The binder covered a surface made mostly of loops on polynucleotide kinase from Puniceicoccales. One part of this surface, early in the chain, carried several basic side chains, while another, near the C-terminus, was rich in proline and other nonpolar residues and included a short helical segment.

Target sequence: MSELPTNPENKTEPIVKPTPDPTPWIGVDLDGTLAKFSAWRGISHIGKPIPEMMARVRHWREEGRKVKIFTARAAHEEYLPPIRKWLKKQRLADMEITNELDPYVVEIWDDRAIQVITNKGQIFRHPSVTARPKAPLLEEAFPHENRPTLSYMQARV

Starting binder sequence: NKITITVREKNGLYIVAGLVEAEDGEEGMVQFPNVPLEGLEEIIEKAIANGFQVLKEYLEEKAEEQ

Here is the predicted structure of the unmutated complex.
Amino acid sequence: MSELPTNPENKTEPIVKPTPDPTPWIGVDLDGTLAKFSAWRGISHIGKPIPEMMARVRHWREEGRKVKIFTARAAHEEYLPPIRKWLKKQRLADMEITNELDPYVVEIWDDRAIQVITNKGQIFRHPSVTARPKAPLLEEAFPHENRPTLSYMQARV
Amino acid sequence: NKITITVREKNGLYIVAGLVEAEDGEEGMVQFPNVPLEGLEEIIEKAIANGFQVLKEYLEEKAEEQ
């Protein structure tokens, strides 16, 4: 058999971006979907698991379906360790965490999502247009020079 | 402990924000952006209720640390 390489100039391989895993996957949002979310309390705080969503995730995984945590937190490497710790407490330490789509996502479960009917521009969601509070306080809501002083619209608890 | 609710207008819509400050300096922050005037009162009521819920969660977590 021939020992000659078909193209010896390929000794230096080009930089090759890994091909995405083609396994279909379900994306599940963290805050407000899988974990209770009432306010942003820093990168280390994730709320208690929501039982009904957790049961869905466990059922899908038992069926052999791939499920990923699909979260804006994953845009920051330093936000990942608290998520992994939280998942470990749920015995889900092996779940993948991402903020990126690829062609293989088949469903997205997210409390702020509105489903659009394919090719129709119609929606399923009823007109409760109130998004759940998710984001950190935007600077426009509490600008530095306009940050609320304690002397105005305050309630004591 | 303190709950602060802020409402301000931007581009014809409202931003309702909540800040919960615990006595130990821990904070919880939330906002409801892009609220039309016709829904503003309901959202303010939700922001208040949310503030109490955040404080409840904080106190429960502190008790569990004991």

In the starting design, the binder's helix ran past target Lys36, Ser38, Arg41, His45 and Lys48. Its third strand formed a backbone hydrogen bond with target Trp40, and its three strands together met the target between Leu137 and Phe142. All structures were predicted, and each effect came from comparing modelled interfaces rather than from measurement. Every round placed substitutions in the template, meaning the best binder up to that point.

## Round 1: I5M+V54L

I5M+V54L was predicted to be very harmful. Binder Val54, on the helix, had rested against target Ser38 and Ala39, whereas binder Ile5 had only grazed target Met153. The variant could not be placed reliably on the target. Leucine may have been too long for the space at position 54, although its effect was not separated from that of I5M.

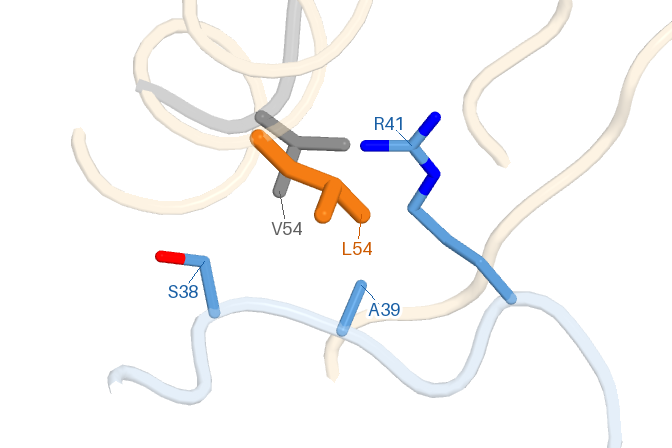
V54L laid onto the template's pose near target Ser38, Ala39 and Arg41, with the old side chain in gray, the new one in orange and target residues in blue. Dashes in these pictures mark polar contacts in a single prediction; the text goes by what most predictions agree on, which may be fewer bonds.

## Round 2: I3R+A17V

With I3R+A17V, the modelled interaction became much weaker. Binder Ile3 had shared a backbone hydrogen bond with target Ala155, and binder Ala17 had lain against target Phe142. No dependable binding arrangement emerged. Because arginine can make the same backbone bond, disruption of the binder's sheet or crowding at position 17 seemed plausible causes.

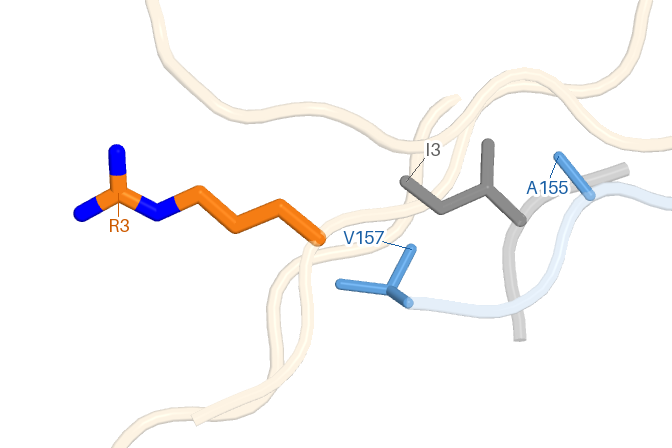
I3R superimposed on the template's pose, with target Ala155 and Val157.

## Round 3: M29W+Q53E

M29W+Q53E was predicted to be harmless but brought no clear gain, so it was not kept. Binder Trp29 preserved the backbone bond to target Trp40 and exchanged contact with target Leu137 for Phe142, while binder Glu53 formed a salt bridge with target Lys36. However, the binder shifted, and its first strand lost contacts with target Glu140 and Phe142. Gains and losses apparently cancelled.

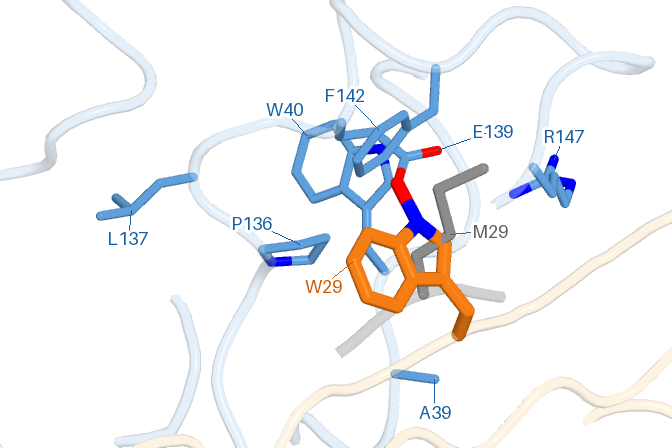
M29W among target residues including Trp40, Leu137 and Phe142.

## Round 4: N1M+Y58D

N1M+Y58D weakened the modelled interaction. Both original residues had been peripheral, with binder Asn1 brushing the target's C-terminus and binder Tyr58 brushing target Arg41. The variant's placement was uncertain, and these light contacts did not explain the loss. Aspartate's low preference for helices may have contributed.

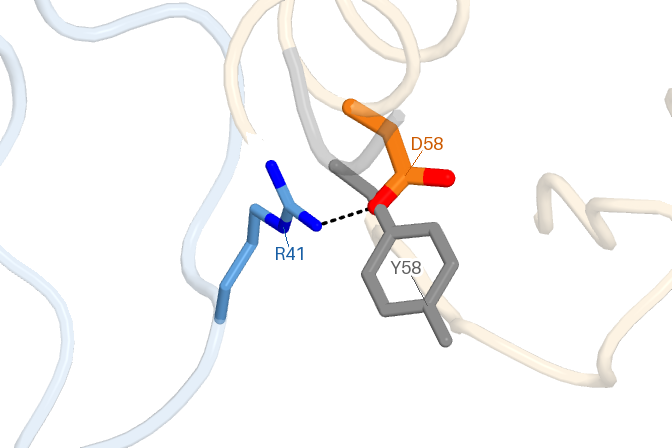
Y58D beside target Arg41.

## Round 5: N1Y+E27Y

The prediction for N1Y+E27Y was strongly harmful. Binder Glu27, on the third strand, had made only glancing contact with target Trp40 and Arg41, as had binder Asn1 with target Arg156 and Val157. The two tyrosines yielded no trustworthy complex, for reasons the earlier contacts did not reveal.

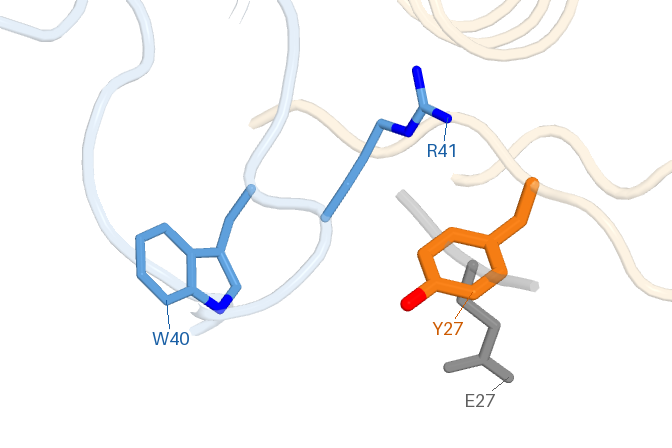
E27Y laid onto the template's pose near target Trp40 and Arg41.

## Round 6: V30I+N50Y

The modelled interaction was far weaker after V30I+N50Y, and the starting design remained the template. Binder Asn50 had hydrogen-bonded to the backbone of target Ser38, while binder Val30 had scarcely reached target Ser38 and Ala39. The variant had no well-defined placement. A bulky tyrosine probably could not reproduce asparagine's short polar link, though V30I may also have mattered.

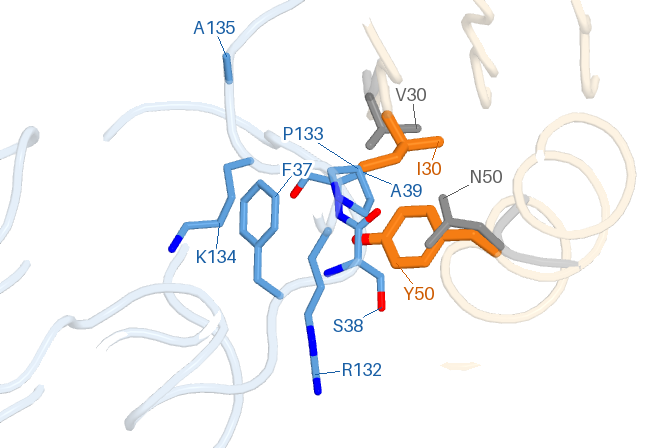
V30I+N50Y on the template's pose, with target residues including Ser38, Ala39, Arg132 and Pro133.

## Round 7: V30F+G39N

V30F+G39N was predicted to be very helpful, and the variant became the template. Where valine had hardly reached the target, binder Phe30 lay against target Ala39 and Pro133. Binder position 39 made no consistent contact before or after. The binder shifted, gaining contacts with target Pro136, Ala141 and Pro148, while its Thr6 left target Phe142 and its Glu26 lost a salt bridge to target Arg41. A ring spanning both parts of the site was the likelier source of the gain, but neither substitution was tested alone.

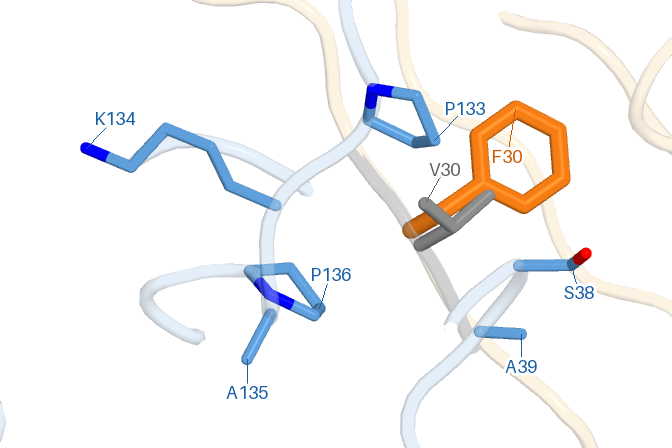
V30F with target Ser38, Ala39 and Pro133 through Pro136.

## Round 8: M29V+F32W

M29V+F32W strengthened the modelled interaction, and both substitutions joined V30F+G39N in the template. Binder Val29 kept the backbone bond to target Trp40 and nestled against that residue and target Leu137, giving up methionine's contacts with target Pro136, Pro148, Leu150 and Tyr152. Binder Phe32 had covered target Ala131 through Pro133, whereas the tryptophan met target Thr130 and Arg132 and hydrogen-bonded to the Thr130 backbone.

As the pose shifted, binder Gln31 traded a bond to the backbone of target Lys134 for one to that of Pro136. Valine's preference for strands and tryptophan's ring NH, a donor that phenylalanine lacks, could each have helped.

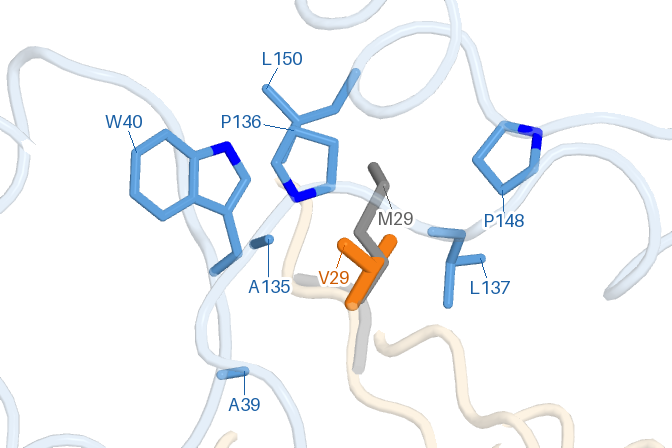
M29V among target residues including Trp40, Pro136, Leu137 and Pro148.

## Round 9: E27Y+Q31E

E27Y+Q31E was predicted to be harmful. Binder Tyr27 reached target Pro148 and Leu150, and binder Glu31 stayed against target Leu137 and Leu138, but glutamine's hydrogen bonds to the backbone of target Pro136 and Leu138 disappeared. A charged glutamate side chain cannot donate to backbone carbonyls, which may have outweighed the tyrosine's new contacts.

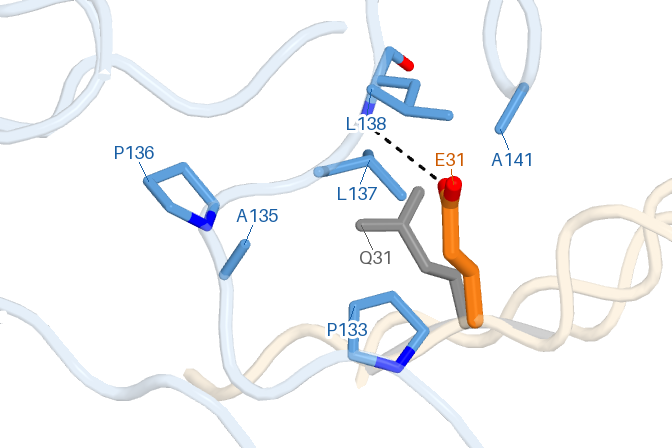
Q31E with target residues including Pro133, Pro136, Leu137 and Leu138.

## Round 10: F30Y+E57Y

F30Y+E57Y made the modelled interaction much weaker. Binder Glu57 had formed a salt bridge with target Lys36 and a hydrogen bond with target Ser38, and binder Phe30 had rested on target Ala39. No credible pose was obtained. Losing the charge at position 57, adding a hydroxyl at a nonpolar contact, or both could have been responsible.

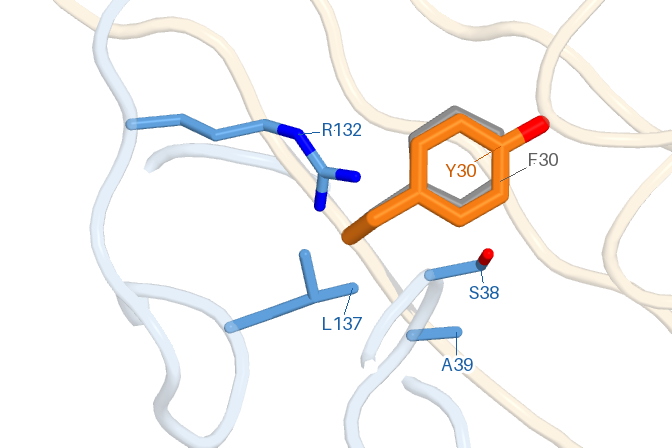
F30Y overlaid on the template's pose, with target Ser38, Ala39, Arg132 and Leu137.

## Round 11: E57L+Y58F

A large harmful effect was predicted for E57L+Y58F, and the binder's position became uncertain. Leucine could offer neither the charge nor the hydrogen bond through which binder Glu57 had held target Lys36 and Ser38. Binder Tyr58, which had leaned on target Arg41, lost only its hydroxyl, so E57L seemed the more probable cause.

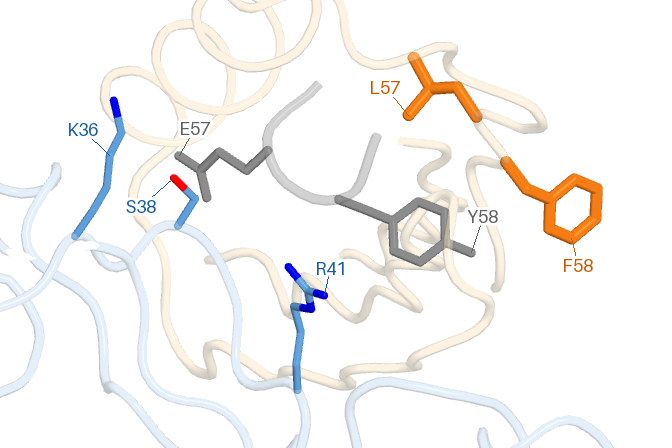
E57L+Y58F on the template's pose beside target Lys36, Ser38 and Arg41.

## Round 12: R8K+P33K

The modelled interaction got weaker with R8K+P33K. Binder Arg8 had hydrogen-bonded to the backbone of target Glu140 and touched target Ala141, and binder Pro33 had sat against target Pro133. Neither lysine made a lasting contact, and in the shifted pose binder Lys10 lost its salt bridge to target Glu140. Positive charge alone appeared insufficient to preserve the contacts of position 8.

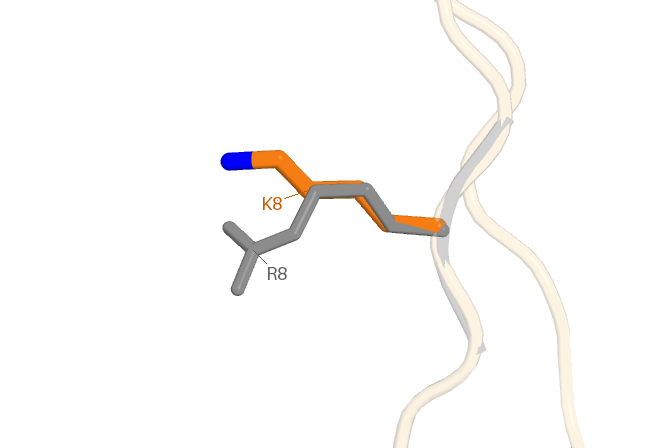
R8K with the earlier binder laid onto the new pose and no target residue close enough to be drawn.

## Round 13: E27F+Q53A

E27F+Q53A was harmful in the prediction. Binder Phe27 found target Tyr152, while binder Ala53 retained only a faint contact with target Ser38. The binder moved, loosening its Val29 from target Leu137 and its Ile15 from target Ala141. The new aromatic contact may have come at the expense of the established fit.

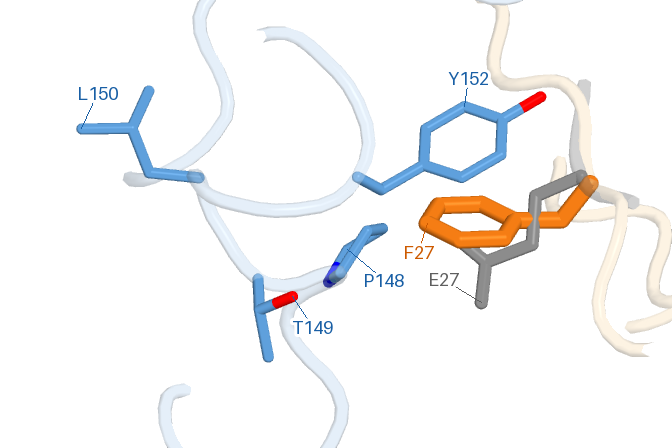
E27F with target Pro148, Thr149, Leu150 and Tyr152.

## Round 14: K10Y+Y58Q

K10Y+Y58Q left the modelled interaction weaker. Binder Tyr10 still lay against target Glu140, but a hydrogen bond replaced lysine's salt bridge. Binder Gln58 maintained contact with target Arg41. Elsewhere, binder Glu27 gained contacts with target Pro148 and Thr149, and binder Pro36 left target Val129. The lost charge pair offered one plausible explanation.

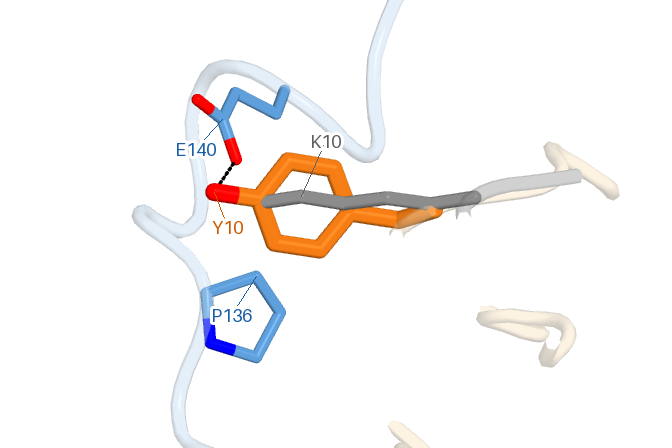
K10Y near target Pro136 and Glu140, with the earlier binder laid onto the new pose.

## Round 15: N39H+E61R

N39H+E61R was predicted to be severely harmful. Binder Glu61 had formed a salt bridge with target Arg41 and a hydrogen bond with target His45, and in this template binder Asn39 had touched target Val129. The variant could not be positioned with confidence. Repulsion between the new arginine and target Arg41 was a likely factor, although N39H could not be excluded.

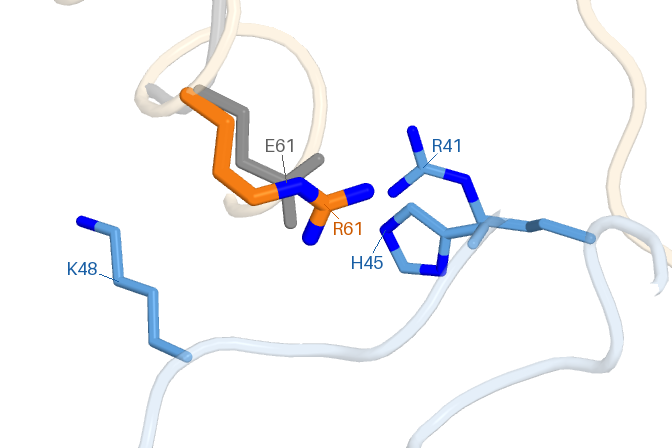
E61R superimposed on the template's pose, with target Arg41, His45 and Lys48.

## Round 16: L19S+E27L

After L19S+E27L, the modelled interaction was weaker. Binder Leu27 settled against target Arg41, while binder Ser19 lost leucine's slight contact with target Phe142. The pose changed, drawing binder Ile15 away from target Glu140 and Ala141. A small polar residue on the second strand may have supported the sheet less well.

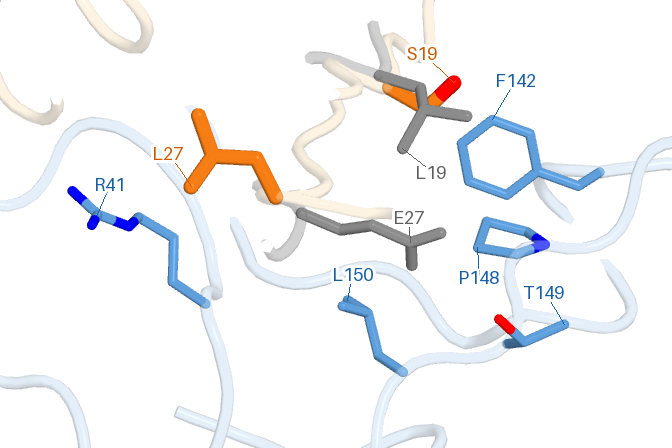
L19S+E27L with target Arg41, Phe142 and Pro148 through Leu150.

## Round 17: E57K+Y58F

E57K+Y58F was predicted to be highly harmful, and no reliable complex resulted. Lysine reversed the charge of binder Glu57, the salt-bridge partner of target Lys36, and probably introduced repulsion. Phenylalanine preserved the ring that had met target Arg41, but Y58F was never tested without a substitution at position 57.

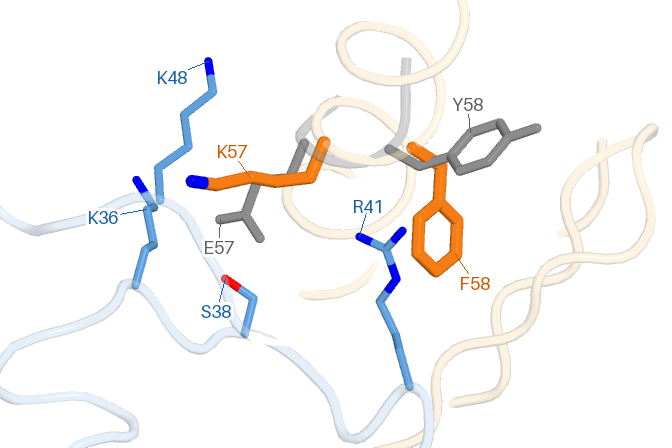
E57K+Y58F laid onto the template's pose, with target Lys36, Ser38, Arg41 and Lys48.

## Round 18: N50D+E60G

N50D+E60G gave a weaker modelled interaction. Binder Asn50 had hydrogen-bonded to both target Arg132 and the backbone of target Ser38, whereas aspartate made only a salt bridge to Arg132. Binder Phe30 also moved from target Ala39 to Arg132, and binder Gly60 lost glutamate's marginal contact with target Lys48. The broken link between the two target loops may have been costly, as may a flexible glycine within the helix.

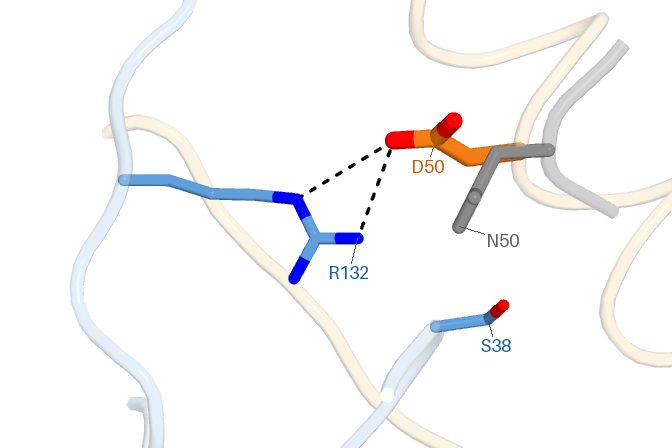
N50D with target Ser38 and Arg132.

## The resulting design and the target's preferences

The best design was the round 8 variant, carrying M29V+V30F+F32W+G39N. Its interface was predicted with confidence, and its modelled interaction was much stronger than that of the starting design.

Final binder sequence: NKITITVREKNGLYIVAGLVEAEDGEEGVFQWPNVPLENLEEIIEKAIANGFQVLKEYLEEKAEEQ

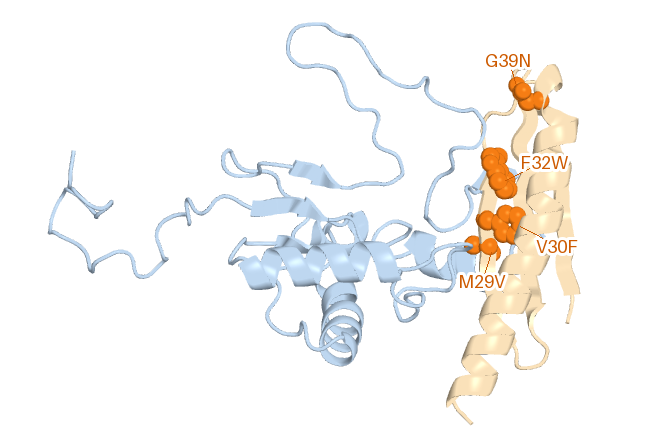
The whole final complex, with the target in pale blue, the binder in pale orange and side chains that differ from the start as orange spheres.

Because substitutions came in pairs, preferences at single positions remained inferences. On the binder's third strand, the predictions favored a compact nonpolar residue at 29, with its backbone bonded to target Trp40, and phenylalanine at 30 against target Ala39. They also favored side chains able to donate hydrogen bonds to the target's exposed backbone: binder Gln31 to target Pro136 and Leu138, binder Trp32 to target Thr130, binder Asn50 to target Ser38, and binder Arg8 to target Glu140.

Around these contacts, the predictions favored complementary charge, with binder Glu57 and Glu61 facing target Lys36 and Arg41, and binder Lys10 facing target Glu140. Valine at binder position 54 appeared to suit the space over target Ser38 and Ala39. The changes to avoid, as predicted, were removing or reversing those charges, replacing the amides at 31 and 50 with acids, and enlarging 50 or 54. Aromatic or other large nonpolar residues at binder position 27 occurred only in variants predicted to be weaker, even when they added contacts of their own.